# Side-chain replacements in a nanobody directed at a DUF493 protein

The target is a DUF493 domain-containing protein from Alteromonadaceae.

Target sequence: MENQIEYQFPSEPQAYRFLNTVSHFDCEGLVVKYGQSSRHVKVKYRYAVGEFDGTLSKLDDLARELAGEEVS

Starting nanobody, numbered sequentially along the chain: QVQLVESGGGSVQAGGSLRLSCAASGNTSRLFKMGWFRQGPGKEREGVASIIRVVGVTYYTDSVKGRFTISQDNAKNTIYLQMNSLKPEDTAMYFCAGEDLDVPPGPGPEGYDYWGRGTQVTVSS

Backbone model:
């Protein structure tokens, strides 16, 4: 399965922290880049069908720490 | 205010192991990243290892990869540095450092806002 999510952050430093941290995640098919602005980060990755998506959980925890919100 | 206190330093023969601890206290919820730096005799302070607390992502300088492991116990607000296969070149004062979420990030040691007083590690040949 493939997942694609965009997050919005209150500032460029927080978006940078998110992008830089996620770029070191150990998951298949990882693509992370700025989205519609320097305060948006898009993430794409694959996960095994029928298993808990631990990468999504890590992304959500990280975004919450950085005051980010999913926008799509 | 965040305070960082290192412990676990000492003297060891080459090939030996040590485990460093760094306890954080105060307003620890503002810490995004924690890490270890070291400064050897006549050398500049250099990054050794770091960890992003909320997700456990780790970083290591090349000279310690495979030998050193950074870890955390967030319930105790503590990070650790397990140092294996120690070499004389690892001799240094080891410092714990923390990055504040509310301060813009910066390169190397300039990206860290809180510092411990250091713990000495001495590796004899």

All structures and outcomes described here are computed predictions, and none has been measured.

## 1. I52V

In the starting nanobody, I52 of CDR2 rests against T21, a helical residue of the target. The replacement shortens its side chain by one carbon.

The change is predicted to be beneficial, and this mutant becomes the current lead. V52 still touches T21, so the contacts alone do not explain the gain. A smaller branched side chain may let the loop settle more comfortably against the helix.

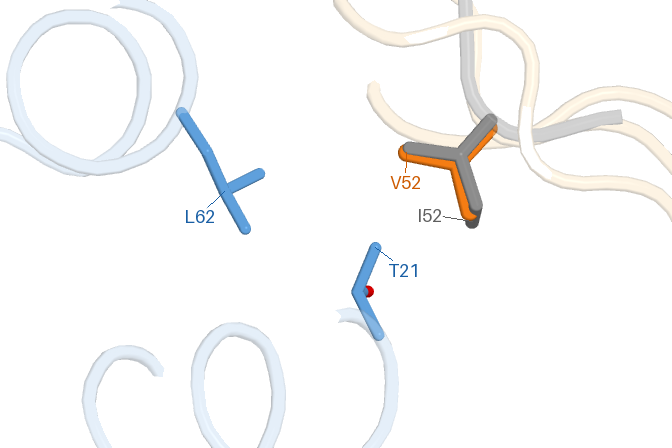
I52V beside target T21 and L62, with the old side chain in gray, the new one in orange and target residues in blue. In every panel, a dashed line is a polar contact in that particular model; a bond that most other predictions lack is treated as absent in the text.

## 2. V52D

The new valine, in contact with target T21, is exchanged for a negatively charged aspartate.

This mutant is expected to reduce affinity sharply, and V52 stays. The nanobody can no longer be placed reliably on the target. A likely cause is the cost of stripping water from a carboxylate at a site suited to a nonpolar group.

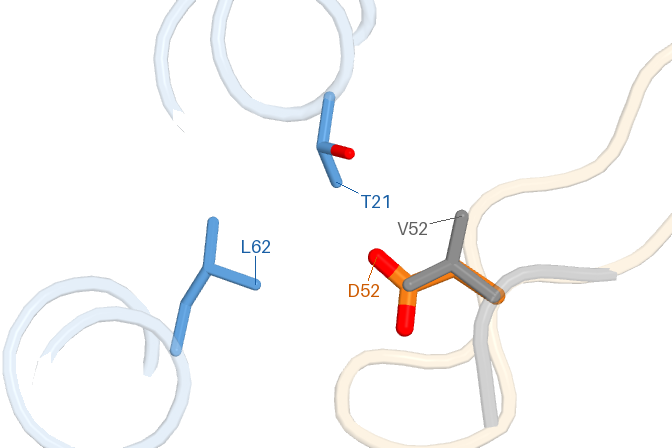
V52D laid onto the earlier design's pose, with target T21 and L62.

## 3. Y59F/P105E

Y59 of CDR2 lies against target H24, while P105 of CDR3 meets target P13 and Y16. One replacement removes a hydroxyl, and the other trades a rigid ring for a flexible acid.

Together they are predicted to weaken binding, and neither is kept. F59 retains the H24 contact. E105 touches Y16 and R17 of the target and hydrogen-bonds to N20, but leaves P13. The new bond may not repay the loss of proline's shape, although this mutant cannot separate the two replacements.

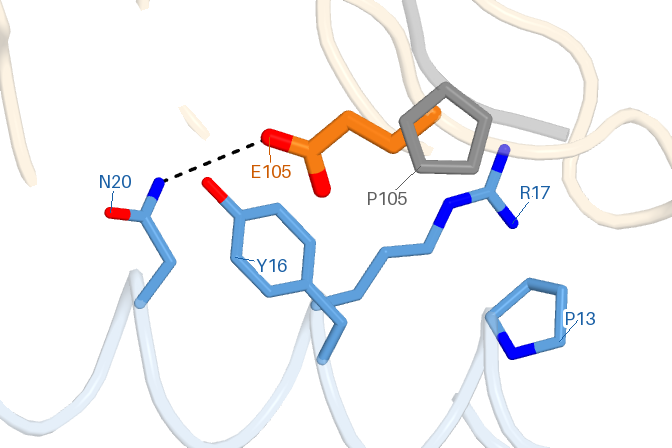
P105E with target P13, Y16, R17 and N20.

## 4. V54F

V54 of CDR2 sits against the helical target residues D61, L62 and E65. Phenylalanine keeps the position hydrophobic and makes it much larger.

The replacement is predicted to be severely damaging and is discarded. No dependable arrangement of the complex emerges. Valine probably fills the available space, leaving an aromatic ring no room unless the partners move apart.

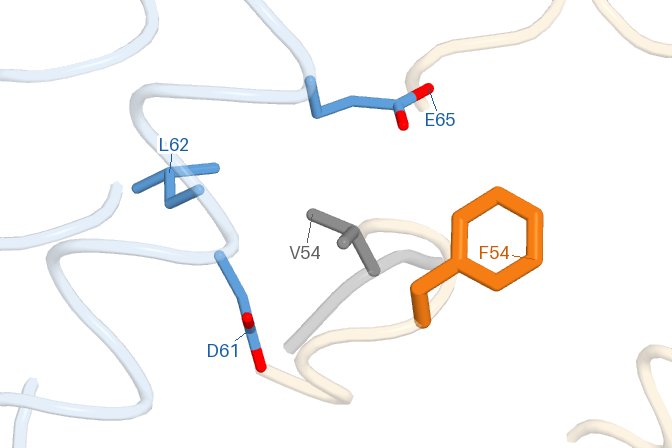
V54F with target D61, L62 and E65.

## 5. V103P

V103 of CDR3 forms a backbone hydrogen bond with target R17. Here it becomes proline.

The modelled interaction gets much weaker, so the current lead is unchanged. P103 touches R17, but the hydrogen bond is gone, and nanobody P105 loses contact with target P13. Proline restricts the backbone and plausibly bends this stretch of CDR3 out of the shape that both interactions need.

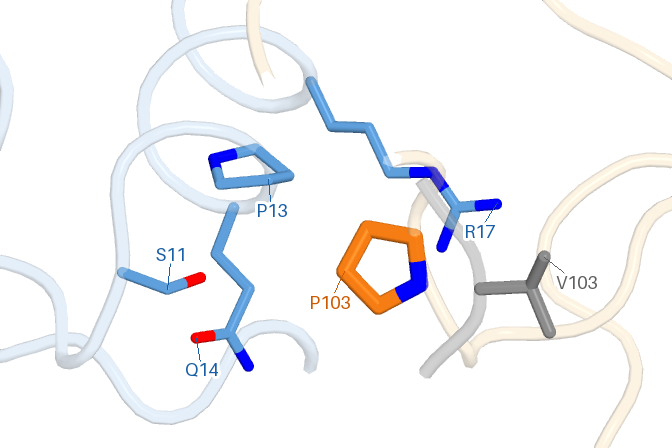
V103P with target S11, P13, Q14 and R17.

## 6. L101E

L101, also in CDR3, makes its own backbone hydrogen bond with target R17. Glutamate puts a negative charge in place of its hydrocarbon side chain.

This replacement is predicted to be deleterious and is not retained. The backbone bond survives, but E101 lies close to target E65. Repulsion between the two carboxylates is the likely penalty, even with a positive arginine in the neighbourhood.

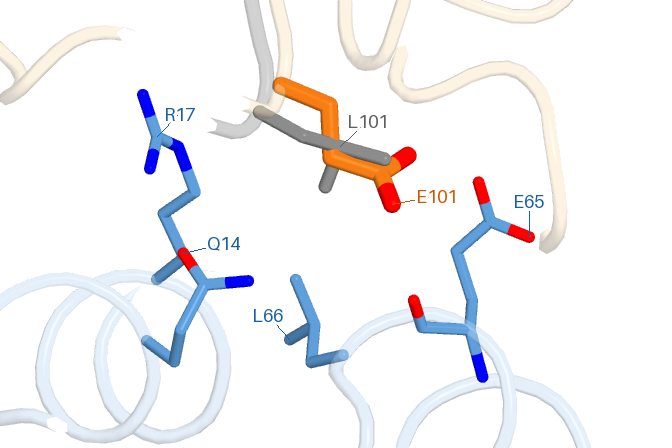
L101E with target Q14, R17, E65 and L66.

## 7. L101Y

The same leucine, bonded through its backbone to target R17, is now replaced by tyrosine.

A large loss of affinity is expected, and the mutant is set aside. Y101 preserves the bond to R17, so the contacts offer no clear explanation. The long, rigid ring may be hard to accommodate here.

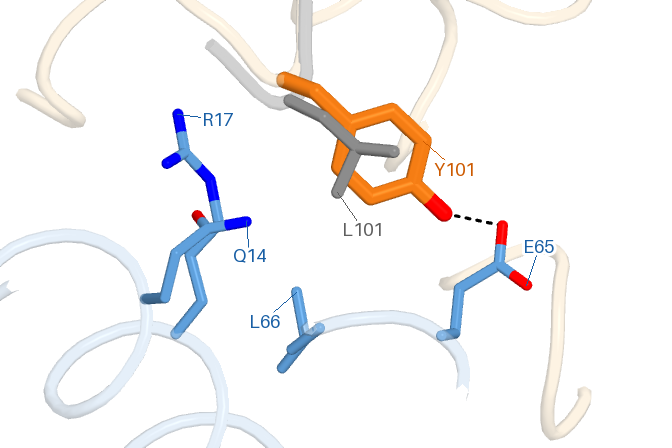
L101Y with target Q14, R17, E65 and L66.

## 8. L101I

Isoleucine takes the place of L101, the backbone partner of target R17. The side chain keeps its size, but its branch moves closer to the main chain.

The replacement is predicted to strengthen binding and joins V52 in the current lead. I101 keeps the R17 bond, adds a backbone hydrogen bond to target Q14, and nestles against target E65 and L66. The earlier branch probably improves the fit while steadying the backbone. Alongside the glutamate and tyrosine mutants, this suggests a preference for a compact aliphatic group of a particular shape.

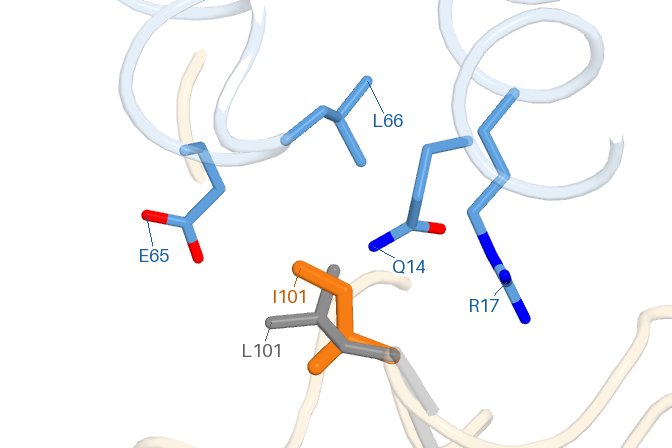
L101I with target Q14, R17, E65 and L66.

## 9. S29T

S29 of CDR1 only grazes target E65. Threonine adds a methyl group and retains the hydroxyl.

The effect is predicted to be neutral, and the current lead keeps serine. T29 makes the same marginal contact, presumably too far out on the rim for an extra methyl to matter.

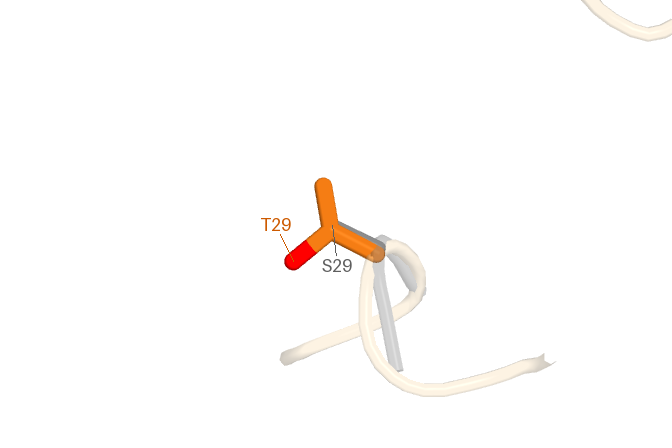
S29T, with no target residue near enough to be drawn.

## 10. P105E

P105, which leans on target P13 and Y16, is changed to glutamate, this time with Y59 left in place.

Binding is predicted to weaken greatly, and proline is retained. E105 forms a salt bridge with target R17 but gives up the contacts with P13 and Y16. Elsewhere, nanobody I101 loses its bond to target Q14, while nanobody V55 gains contact with target F25. The charge pair apparently cannot make up for proline's fit and its restraint on the loop. The penalty exceeds that of Y59F/P105E, but the current lead has since acquired I101, so the difference cannot be assigned to F59.

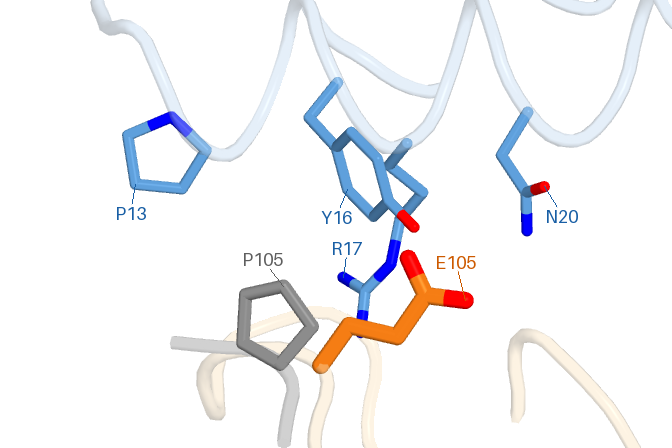
The single replacement P105E with target P13, Y16, R17 and N20.

## 11. V103Y

V103, whose link to target R17 runs through its backbone, is replaced by the much larger tyrosine.

This replacement is predicted to be tolerated, with no clear gain, and valine stays. Y103 maintains the hydrogen bond, and nanobody P105 picks up a contact with R17. The contrast with proline suggests that backbone geometry matters more at position 103 than side-chain size.

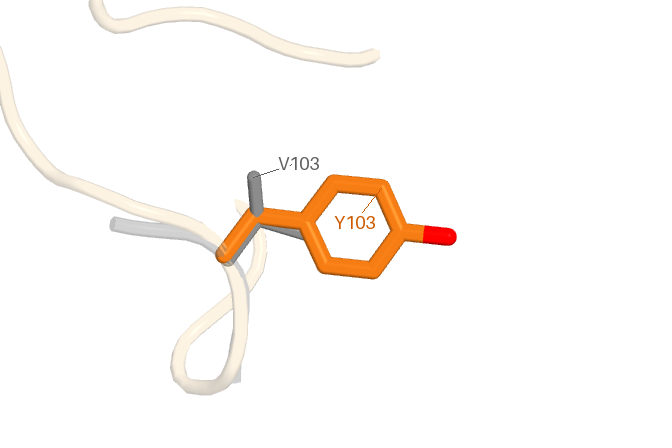
V103Y, with no target residue close enough to be shown.

## 12. V54F/D100Y

V54 contacts target D61, L62 and E65, and D100 of CDR3 has a backbone hydrogen bond with target R17. Both become aromatic.

The pair is predicted to be strongly deleterious and is dropped. The nanobody's position on the target becomes uncertain. V54F had a similar effect alone and could account for the result. D100Y does not rescue it, but its own effect remains unknown.

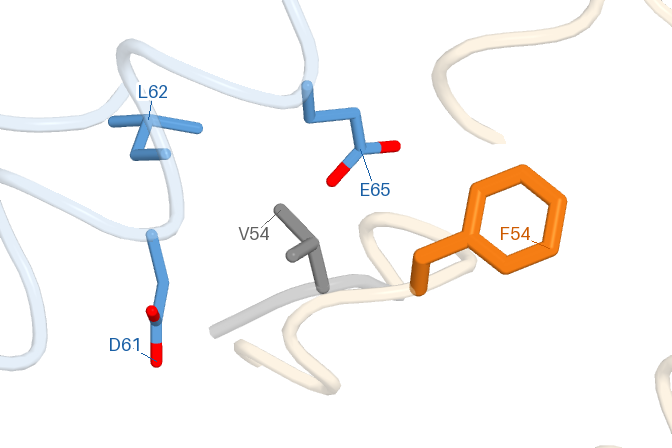
V54F from the double mutant, with target D61, L62 and E65.

## 13. V55I

V55 of CDR2 lies against target K58 and L62. Isoleucine extends it by one carbon.

The mutant is expected to reduce affinity substantially, so V55 remains. I55 keeps both contacts and reaches F25 in a target loop, but its neighbours suffer: V54 parts from target D61, and V57 from target T21. The added bulk seems to wedge CDR2 away from the surface, showing how a residue can gain a contact at the expense of its loop.

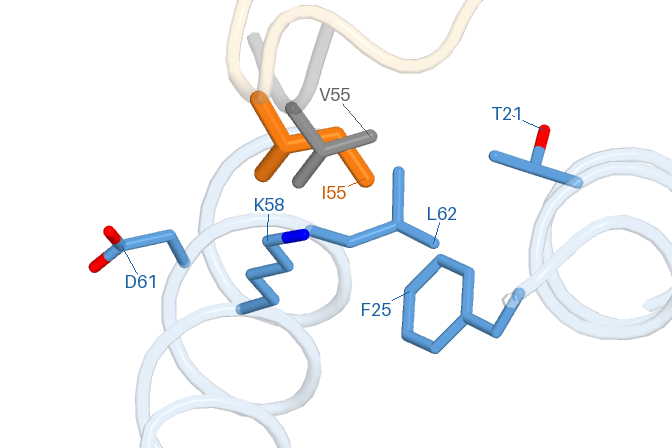
V55I with target T21, F25, K58, D61 and L62.

## 14. V52Q/E99Q

V52 touches target T21, and E99 of CDR3 forms a salt bridge with target R17. Each is replaced by glutamine.

The modelled interaction becomes far weaker, and neither replacement is carried forward. There is no trustworthy binding geometry from which to read contacts. A longer, polar residue probably suits position 52 poorly, and neutralising E99 removes its charge pairing with R17. Either or both could be responsible.

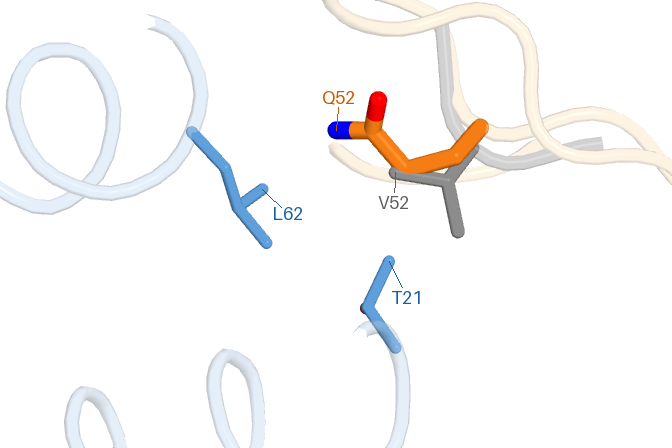
V52Q with target T21 and L62.

## 15. G106R/D113Q

Neither G106 nor D113, both in CDR3, has a persistent contact with the target. The replacements add a positive charge and remove a negative one.

The combination is predicted to be advantageous, and both enter the current lead. R106 and Q113 likewise make no lasting contact. Nanobody P105 gains contact with target R17, but it also did so in the neutral V103Y mutant, so that is hardly a full explanation. A shift in loop conformation or a better charge match to the mildly acidic target is possible, and neither replacement can be credited alone.

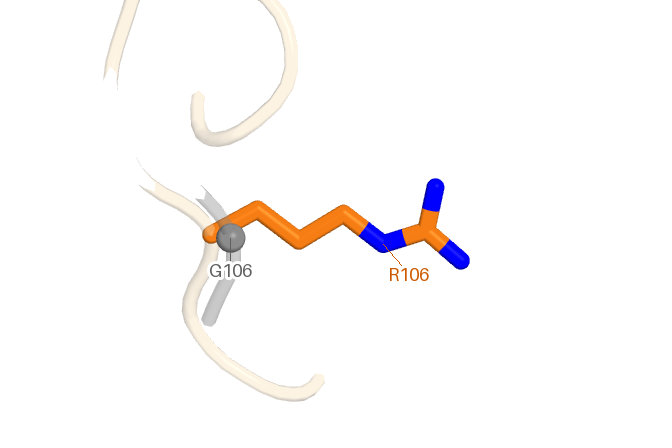
G106R, with no target residue within drawing range.

## 16. F32V/V103I

F32 of CDR1 spans target R17, L62 and L66, while V103 makes its backbone bond with R17. The first side chain shrinks and the second grows slightly.

This mutant is predicted to be highly damaging and is not adopted. The complex cannot be modelled with any certainty. Since position 103 accepts even tyrosine, loss of the F32 ring is the more likely cause, though neither replacement is tested alone.

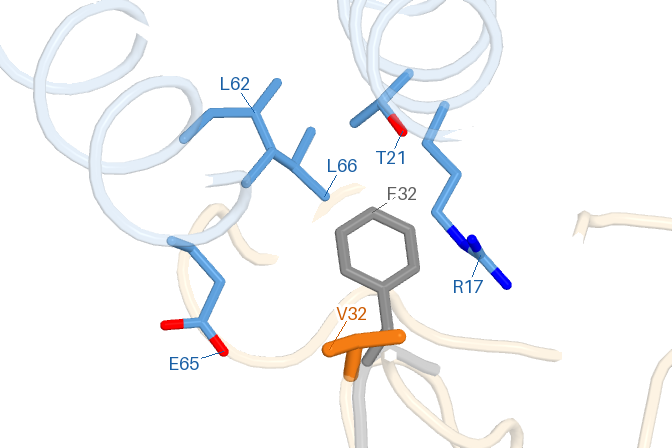
F32V laid onto the earlier design's pose, with target R17, T21, L62, E65 and L66.

## The resulting design and what the target favors

The best design overall is I52V/L101I/G106R/D113Q. Its interface is modelled with confidence, and it is predicted to bind much more strongly than the starting nanobody.

Final sequence: QVQLVESGGGSVQAGGSLRLSCAASGNTSRLFKMGWFRQGPGKEREGVASIVRVVGVTYYTDSVKGRFTISQDNAKNTIYLQMNSLKPEDTAMYFCAGEDIDVPPRPGPEGYQYWGRGTQVTVSS

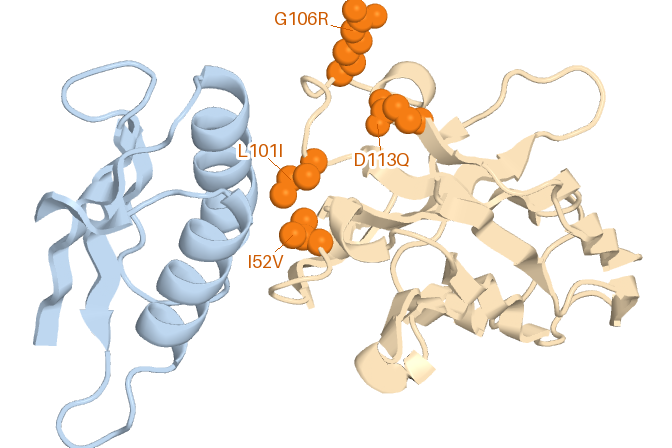
The whole final complex, with the target in pale blue, the nanobody in pale orange and the side chains that differ from the start as orange spheres.

The predictions favor a binder whose CDR3 is organised around target R17. E99 supplies a salt bridge, and the backbones of D100, I101 and V103 supply hydrogen bonds. Of the residues tried at 101, isoleucine does best, also engaging target Q14, E65 and L66. Proline is preferred to glutamate at 105, where it meets target P13, Y16 and R17. Position 103 has room for a larger side chain, apparently provided that its backbone bond survives.

The rest of the modelled interface depends on close, largely nonpolar fit. F32 bridges target R17, L62 and L66 and probably needs its large ring. CDR2 presents small branched side chains, with V52 on target T21, V54 on D61, L62 and E65, V55 on F25, K58 and L62, and V57 on T21 and F25. Beside them, Y59 covers target H24. Away from the contact surface, R106 and Q113 are favored as a pair.

The predictions argue against extra bulk at 54 or 55, an aromatic ring at 101, proline at 103, and acidic side chains at 52, 101 or 105. A new contact, even a salt bridge to R17, is not expected to help if it disturbs the fit of the surrounding loop.